Engineer: The target is the antitoxin domain of a HicB-like protein: MKFRVIIEMDEDGIFVAECPSLPGCISQGKTRAEALENIKDAAKGYLESLKKHNEPIPPSIYEETVEISA

The starting binder is a nanobody, numbered sequentially along its chain: QVQLQESGGGLVQAGGSLRLSCAASERSFRRYAAGWFRQGPGKEREFAAAIFRSKRYTYYADSVKGRFTISRDNDKNTVYLQMNSLKPDDTAVYYCAAGGSNRNFGLRPEGLYKYWGQGTQVTVSS

This is the structural model for those sequences.
């Protein structure tokens, strides 16, 4: 199962990762790689909570790239 | 163990504003995500707003977007809920909650919050 992850650095230099298809699924790390590992654990816990409470898994978010003539 | 205490509830006329506060007993609170939940008369408790440790990450229920603003002051170990344009349907007991770990940063499901306050009543009259 694959989820899209957005990673950015905050103003304190901490990498913050979030999973947009799982609202409120967010993690952090000192490095980009650490934030990626932490979001995997956060997403697993999020999905286990949805299953425990009989909540549906939200559909995946689709991303597209468009080329614009400038 | 983190203890949470809400304040700022009360009676207000429709269209009015209130600011709720949630004070935490320990500095470790600054490392938790925090949220507000509410339970209206005869209703199940529902999510209202959440804020991550990094305060630029906020999330709101659709019913309160644009009217409520969550914020935090880590120096005071306090999370706030600014409630504007209040409606009678906003009448509820408002609960502060705090999450525990990086792995459970699901800010919307109430089952992922470890610490809870005792609640403060907000009543909006028409």

Where is the site?

Analyst: It spans target strands carrying E8, D10, V16, E18, I26 and Q28, loop residues including D12, P23, G24 and E55, and a helical face with A42, Y46, S49 and H53. The starting nanobody has no reliable pose. All structures and outcomes here are unverified model predictions, not measurements.

Engineer: After P109→F in CDR3, how well does the nanobody bind?

Analyst: Probably far better. A defined pose emerges, with F109 against target Y46, S49 and H53. The aromatic ring plausibly covers this helical face as proline cannot. This variant becomes the template.

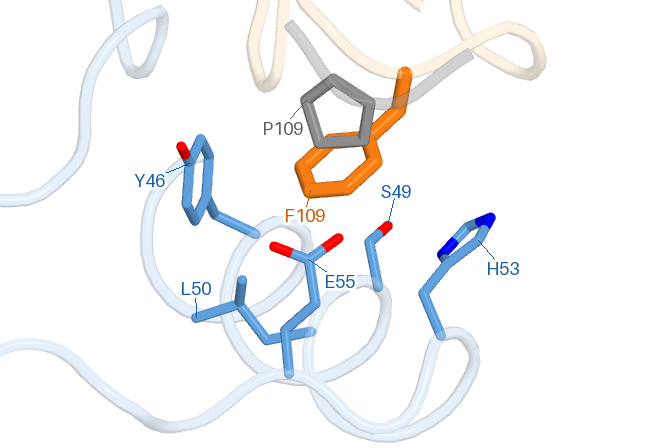
P109→F near target Y46, S49 and H53, with old side chains gray, new ones orange and target residues blue. Only one of the repeated predictions is pictured each time, with dashes for its possible hydrogen bonds; the text goes by what most predictions agree on, which may be fewer bonds.

Engineer: Is the template improved by F52→M + Y59→V + R108→F?

Analyst: It appears not; predicted binding worsens sharply, leaving no reliable pose. In CDR2, F52 rests on target V16, I26 and Q28, while Y59 hydrogen-bonds to target E18. In CDR3, R108 pairs with target E55. The replacements cannot supply those polar contacts, though no substitution can be blamed alone.

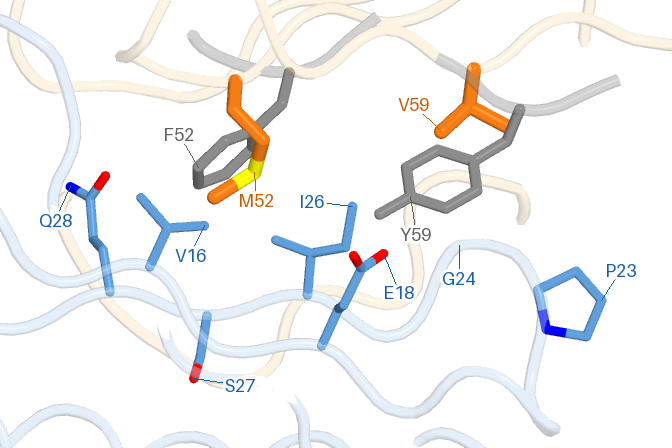
F52→M + Y59→V beside target V16, E18, I26 and Q28.

Engineer: Is binding preserved with R53→G + R56→H + N104→P?

Analyst: No, it is predicted to fall. R53 loses salt bridges to target D10 and D12, and R56 loses one to target E8. Position 104 only grazes the target either way. Binder R30 and R31 pick up D10 and D12 between them, apparently without fully compensating.

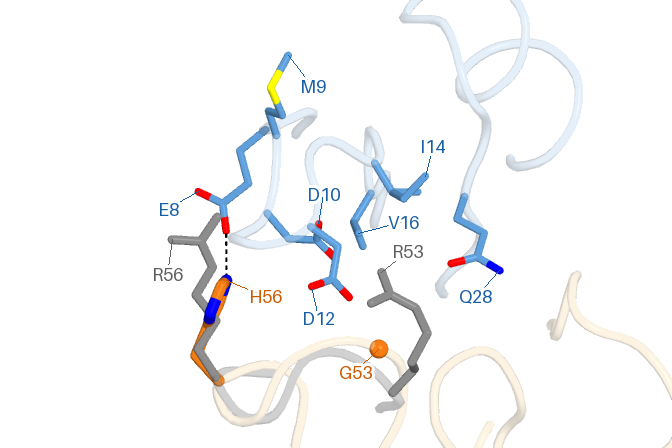
R53→G + R56→H beside target E8, D10 and D12.

Engineer: In the model, does Y57→M tighten or loosen the complex?

Analyst: It loosens it greatly, and no dependable pose remains. This CDR2 tyrosine hydrogen-bonds to target E8 and lies across V16, E18 and I26. Methionine has neither the hydroxyl nor the flat ring, and either could matter.

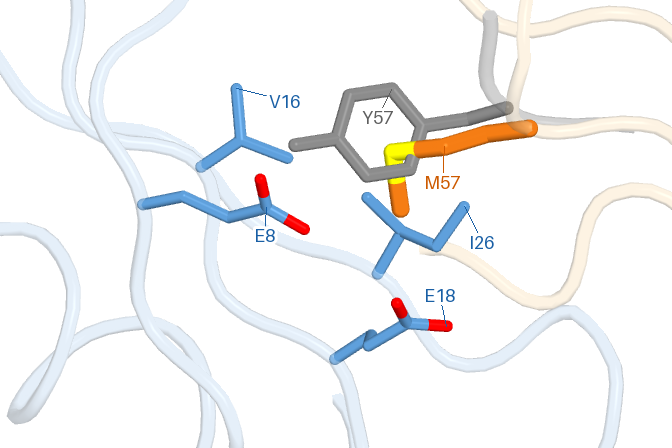
Y57→M with target E8, V16, E18 and I26.

Engineer: Does S101→A make a better or a worse binder?

Analyst: Neither; predicted binding stays comparable. Neither side chain makes lasting target contact from this CDR3 position, and binder F105 merely trades target G45 for I26. The template keeps serine.

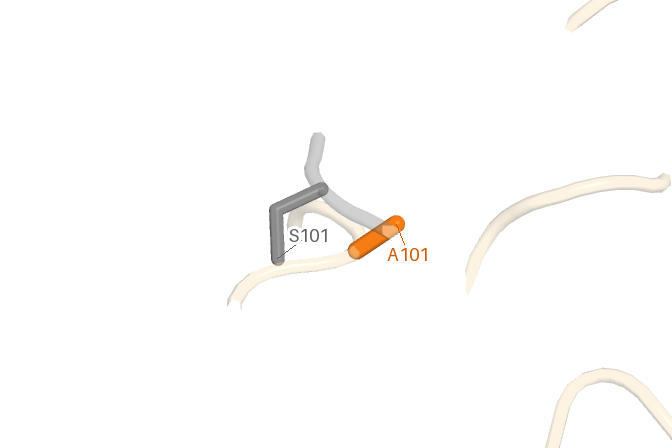
S101→A, with no target residue near enough to draw.

Engineer: Y57→F + Y59→R + L107→Y would impair recognition. True?

Analyst: True, severely so in the model, which finds no settled pose. The hydroxyls that bond to target E8 and E18 disappear. L107, in CDR3, fits against target G24 and I26, where tyrosine may be too bulky, but the effects cannot be separated.

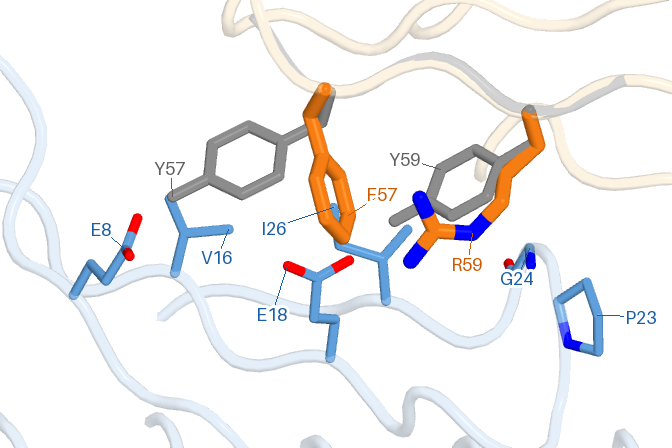
Y57→F + Y59→R overlaid on the template's pose, near target E8, E18 and I26.

Engineer: How does the binder fare after R53→F + F105→L + R108→L?

Analyst: Probably far less well. F53 touches target Q28 but cannot pair with D10 or D12. L108 meets target P23, giving up the bonds to Y46 and E55. L105 only brushes the surface, whereas F105 sits on target A42 and G45. Hydrophobic contact seems a poor replacement for the charge pairs.

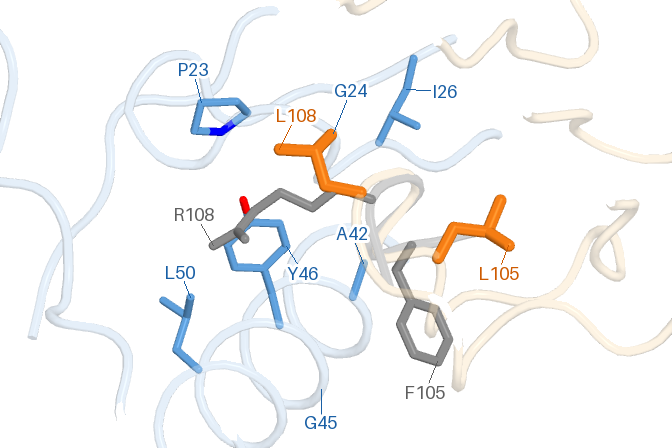
F105→L + R108→L near target P23, A42, G45 and Y46.

Engineer: Does Y59→Q + L107→F + F109→L improve it?

Analyst: Apparently not; predicted binding drops steeply and the pose becomes uncertain. Y59 and L107 normally share the target patch around G24 and I26, and F109 covers the helix. Reshaping all three may spoil both fits.

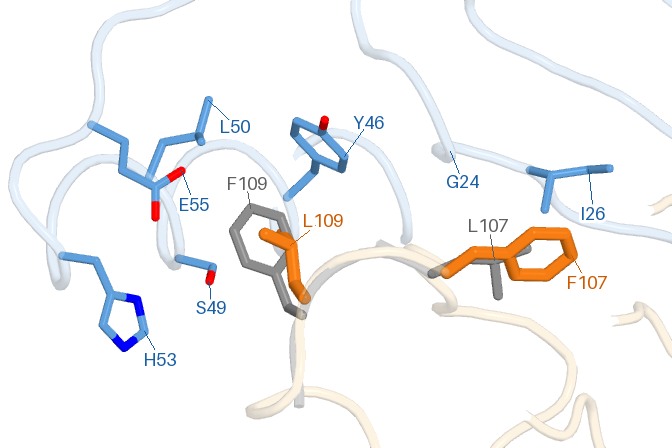
L107→F + F109→L with target G24, I26, Y46, S49 and H53.

Engineer: Does binding survive Y57→R?

Analyst: It is predicted to be much reduced. Arginine forms salt bridges with target E8 and E18, yet positions 57 and 59 both lose their packing on target I26. Together with the methionine result, this suggests that tyrosine's shape matters more here than complementary charge.

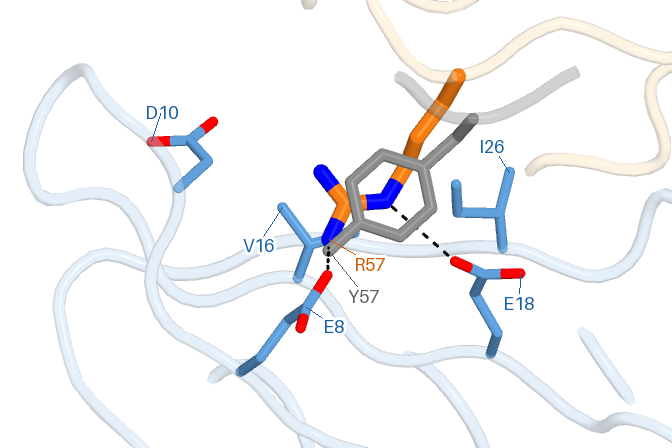
Y57→R among target E8, V16, E18 and I26.

Engineer: Does F109→I tighten or loosen the modelled complex?

Analyst: It loosens it. Isoleucine only skims target S49, losing Y46 and H53, and binder R108 loses its hydrogen bond to Y46. A short, branched side chain seems unable to span the helical face.

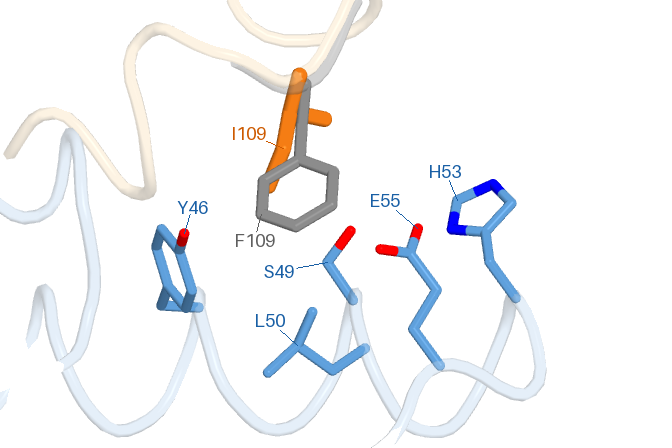
F109→I facing target Y46, S49 and H53.

Engineer: Is the binder better or worse with S101→A + N104→P + F105→R?

Analyst: Better, by prediction. A101 lightly touches the target strand at I26 to Q28, P104 settles against target D41, and binder R53 adds packing on Q28. R105 gives up phenylalanine's contacts and approaches the like-charged target K52, so the contacts explain the gain poorly. Proline may stiffen CDR3, but its effect is not isolated. All three substitutions enter the template.

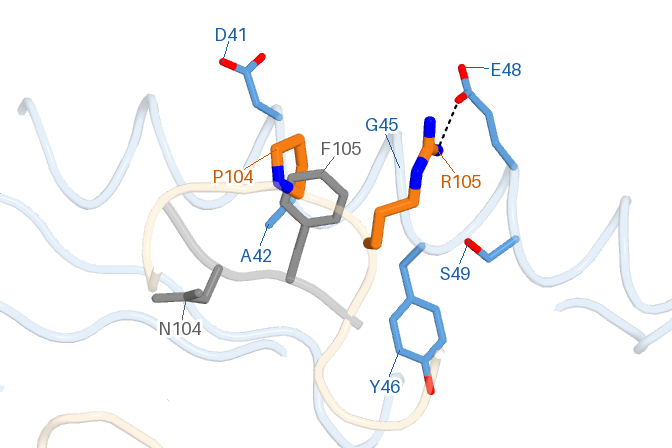
N104→P + F105→R near target D41, A42 and G45, with the previous binder overlaid on the new pose.

Engineer: R53→T + G106→L + F109→Y would harm recognition. True?

Analyst: True; the model predicts a large loss and no trustworthy pose. Threonine cannot form salt bridges with target D10 and D12. Leucine may crowd target G24, C25 and Y46, which glycine just brushes. The added hydroxyl at 109 cannot be judged separately.

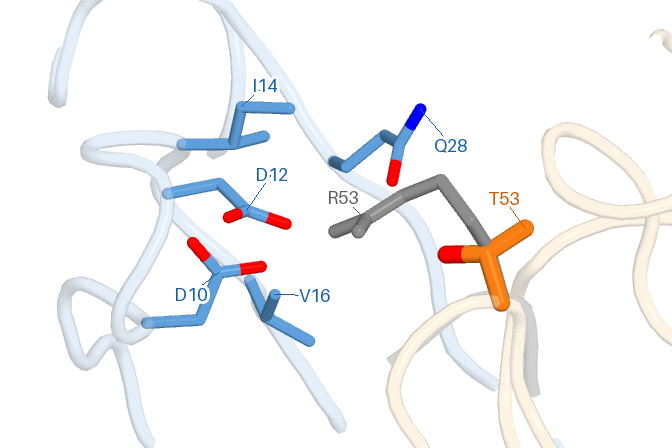
R53→T overlaid on the template's pose, beside target D10, D12 and Q28.

Engineer: How well does it bind after R105→Y + G106→P + L107→I?

Analyst: Probably far less well, with no clear pose. L107 makes a backbone-to-backbone hydrogen bond with target G24. Proline next door and a branched isoleucine could distort that stretch, outweighing any relief from removing the charge near target K52.

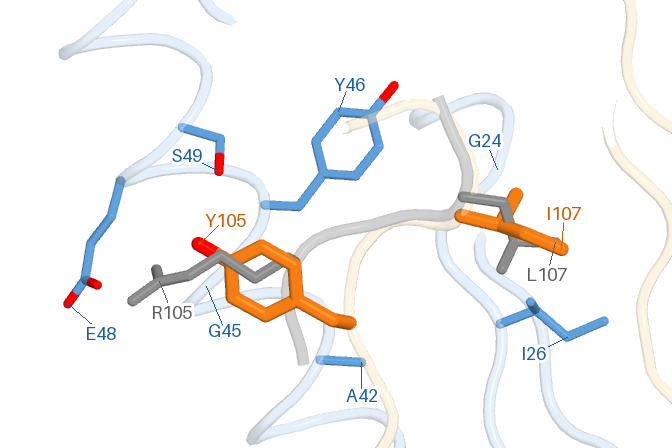
R105→Y + L107→I overlaid on the template's pose, near target G24, I26 and Y46.

Engineer: Is F52→P + Y59→R + F109→L an improvement?

Analyst: It appears not; predicted binding is far weaker and the placement unresolved. The variant removes rings from the target's strands, its P23–G24 loop and its helix at once, so lost packing is a likely cause.

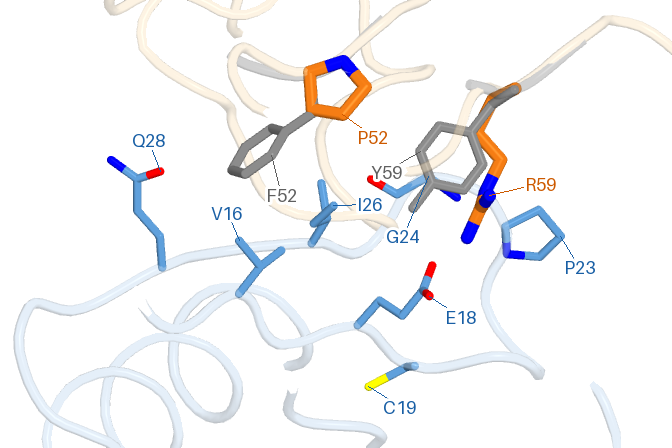
F52→P + Y59→R overlaid on the template's pose, near target V16, E18, I26 and Q28.

Engineer: Is binding preserved in the R108→Y variant?

Analyst: No, the predicted reduction is large. Tyrosine leans on target Y46 but loses arginine's hydrogen bond to it and the salt bridge with E55. Binder F52, R53 and L107 also shed some packing. This position seems to need a long, positive side chain.

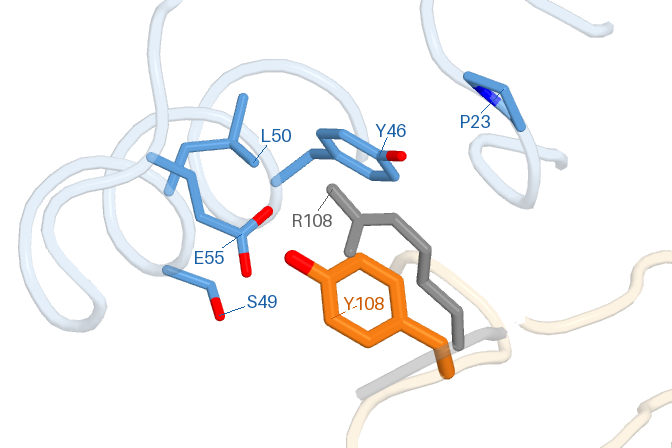
R108→Y beside target Y46 and E55.

Engineer: Does F109→L alone tighten or loosen the modelled complex?

Analyst: It loosens it considerably. Leucine keeps target S49 but loses Y46 and H53. As with isoleucine, hydrophobicity without the broad ring looks insufficient.

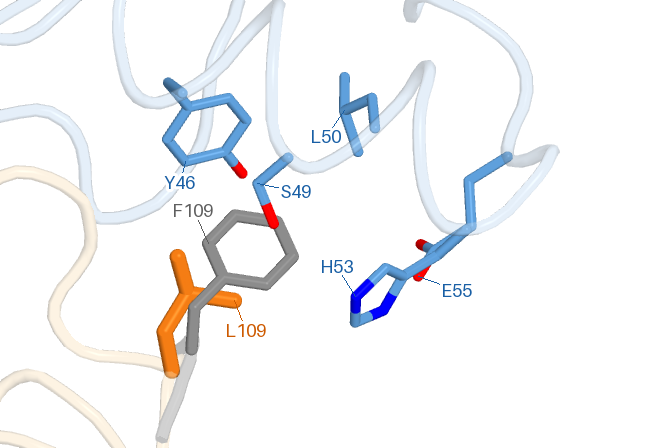
F109→L facing target Y46, S49 and H53.

Engineer: Does G100→P + R105→K + L112→G give a better or a worse binder?

Analyst: A better one, in the model. K105 hydrogen-bonds through its backbone to target S49, and the close approach of like charges at target K52 is gone. Positions 100 and 112 make no lasting target contact before or after, but may reshape CDR3, so lysine cannot take sole credit. All three carry forward.

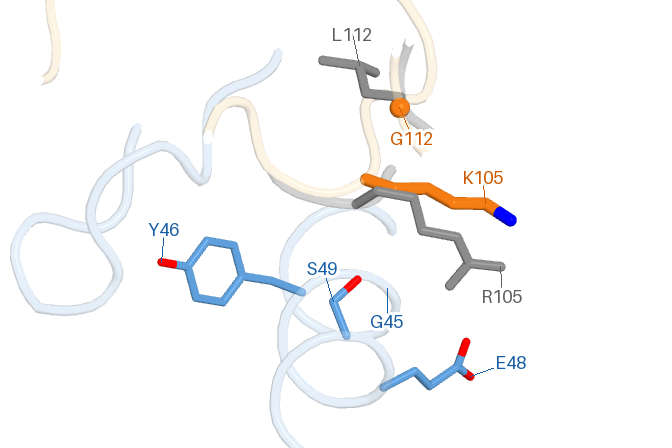
R105→K + L112→G, with target G45, Y46, E48 and S49.

Engineer: Which design is best overall?

Analyst: That variant, which is predicted to bind far better than the start and has a well-defined interface. It carries G100→P + S101→A + N104→P + F105→K + P109→F + L112→G: QVQLQESGGGLVQAGGSLRLSCAASERSFRRYAAGWFRQGPGKEREFAAAIFRSKRYTYYADSVKGRFTISRDNDKNTVYLQMNSLKPDDTAVYYCAAGPANRPKGLRFEGGYKYWGQGTQVTVSS

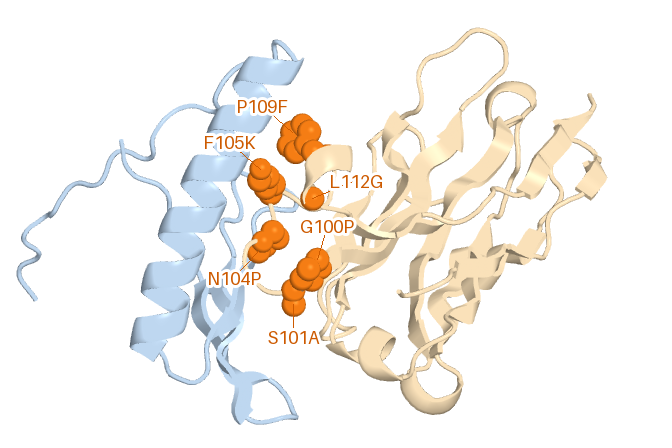
The final complex, target pale blue and binder pale orange, with side chains that differ from the start as orange spheres.

Engineer: What does this target want from a binder?

Analyst: In CDR2, the predictions favor aromatic F52, Y57 and Y59 over the target strands around V16 and I26, with the tyrosine hydroxyls reaching target E8 and E18. Binder R53 pairs with target D10 and D12, while R56 bonds to the backbone of target M9.

In CDR3, they favor L107 against target G24, arginine at 108 for target Y46 and E55, and phenylalanine at 109 across the helix. Single substitutions support Y57, R108 and F109 most directly; the rest is inferred from combinations and contacts.

They disfavor aliphatic replacements at 109, trading Y57's ring for charge, and removing the arginines that meet target acids. Crowding position 106 also looks risky. The room for variation seems to lie at binder positions 100, 101, 104, 105 and 112, around those anchors.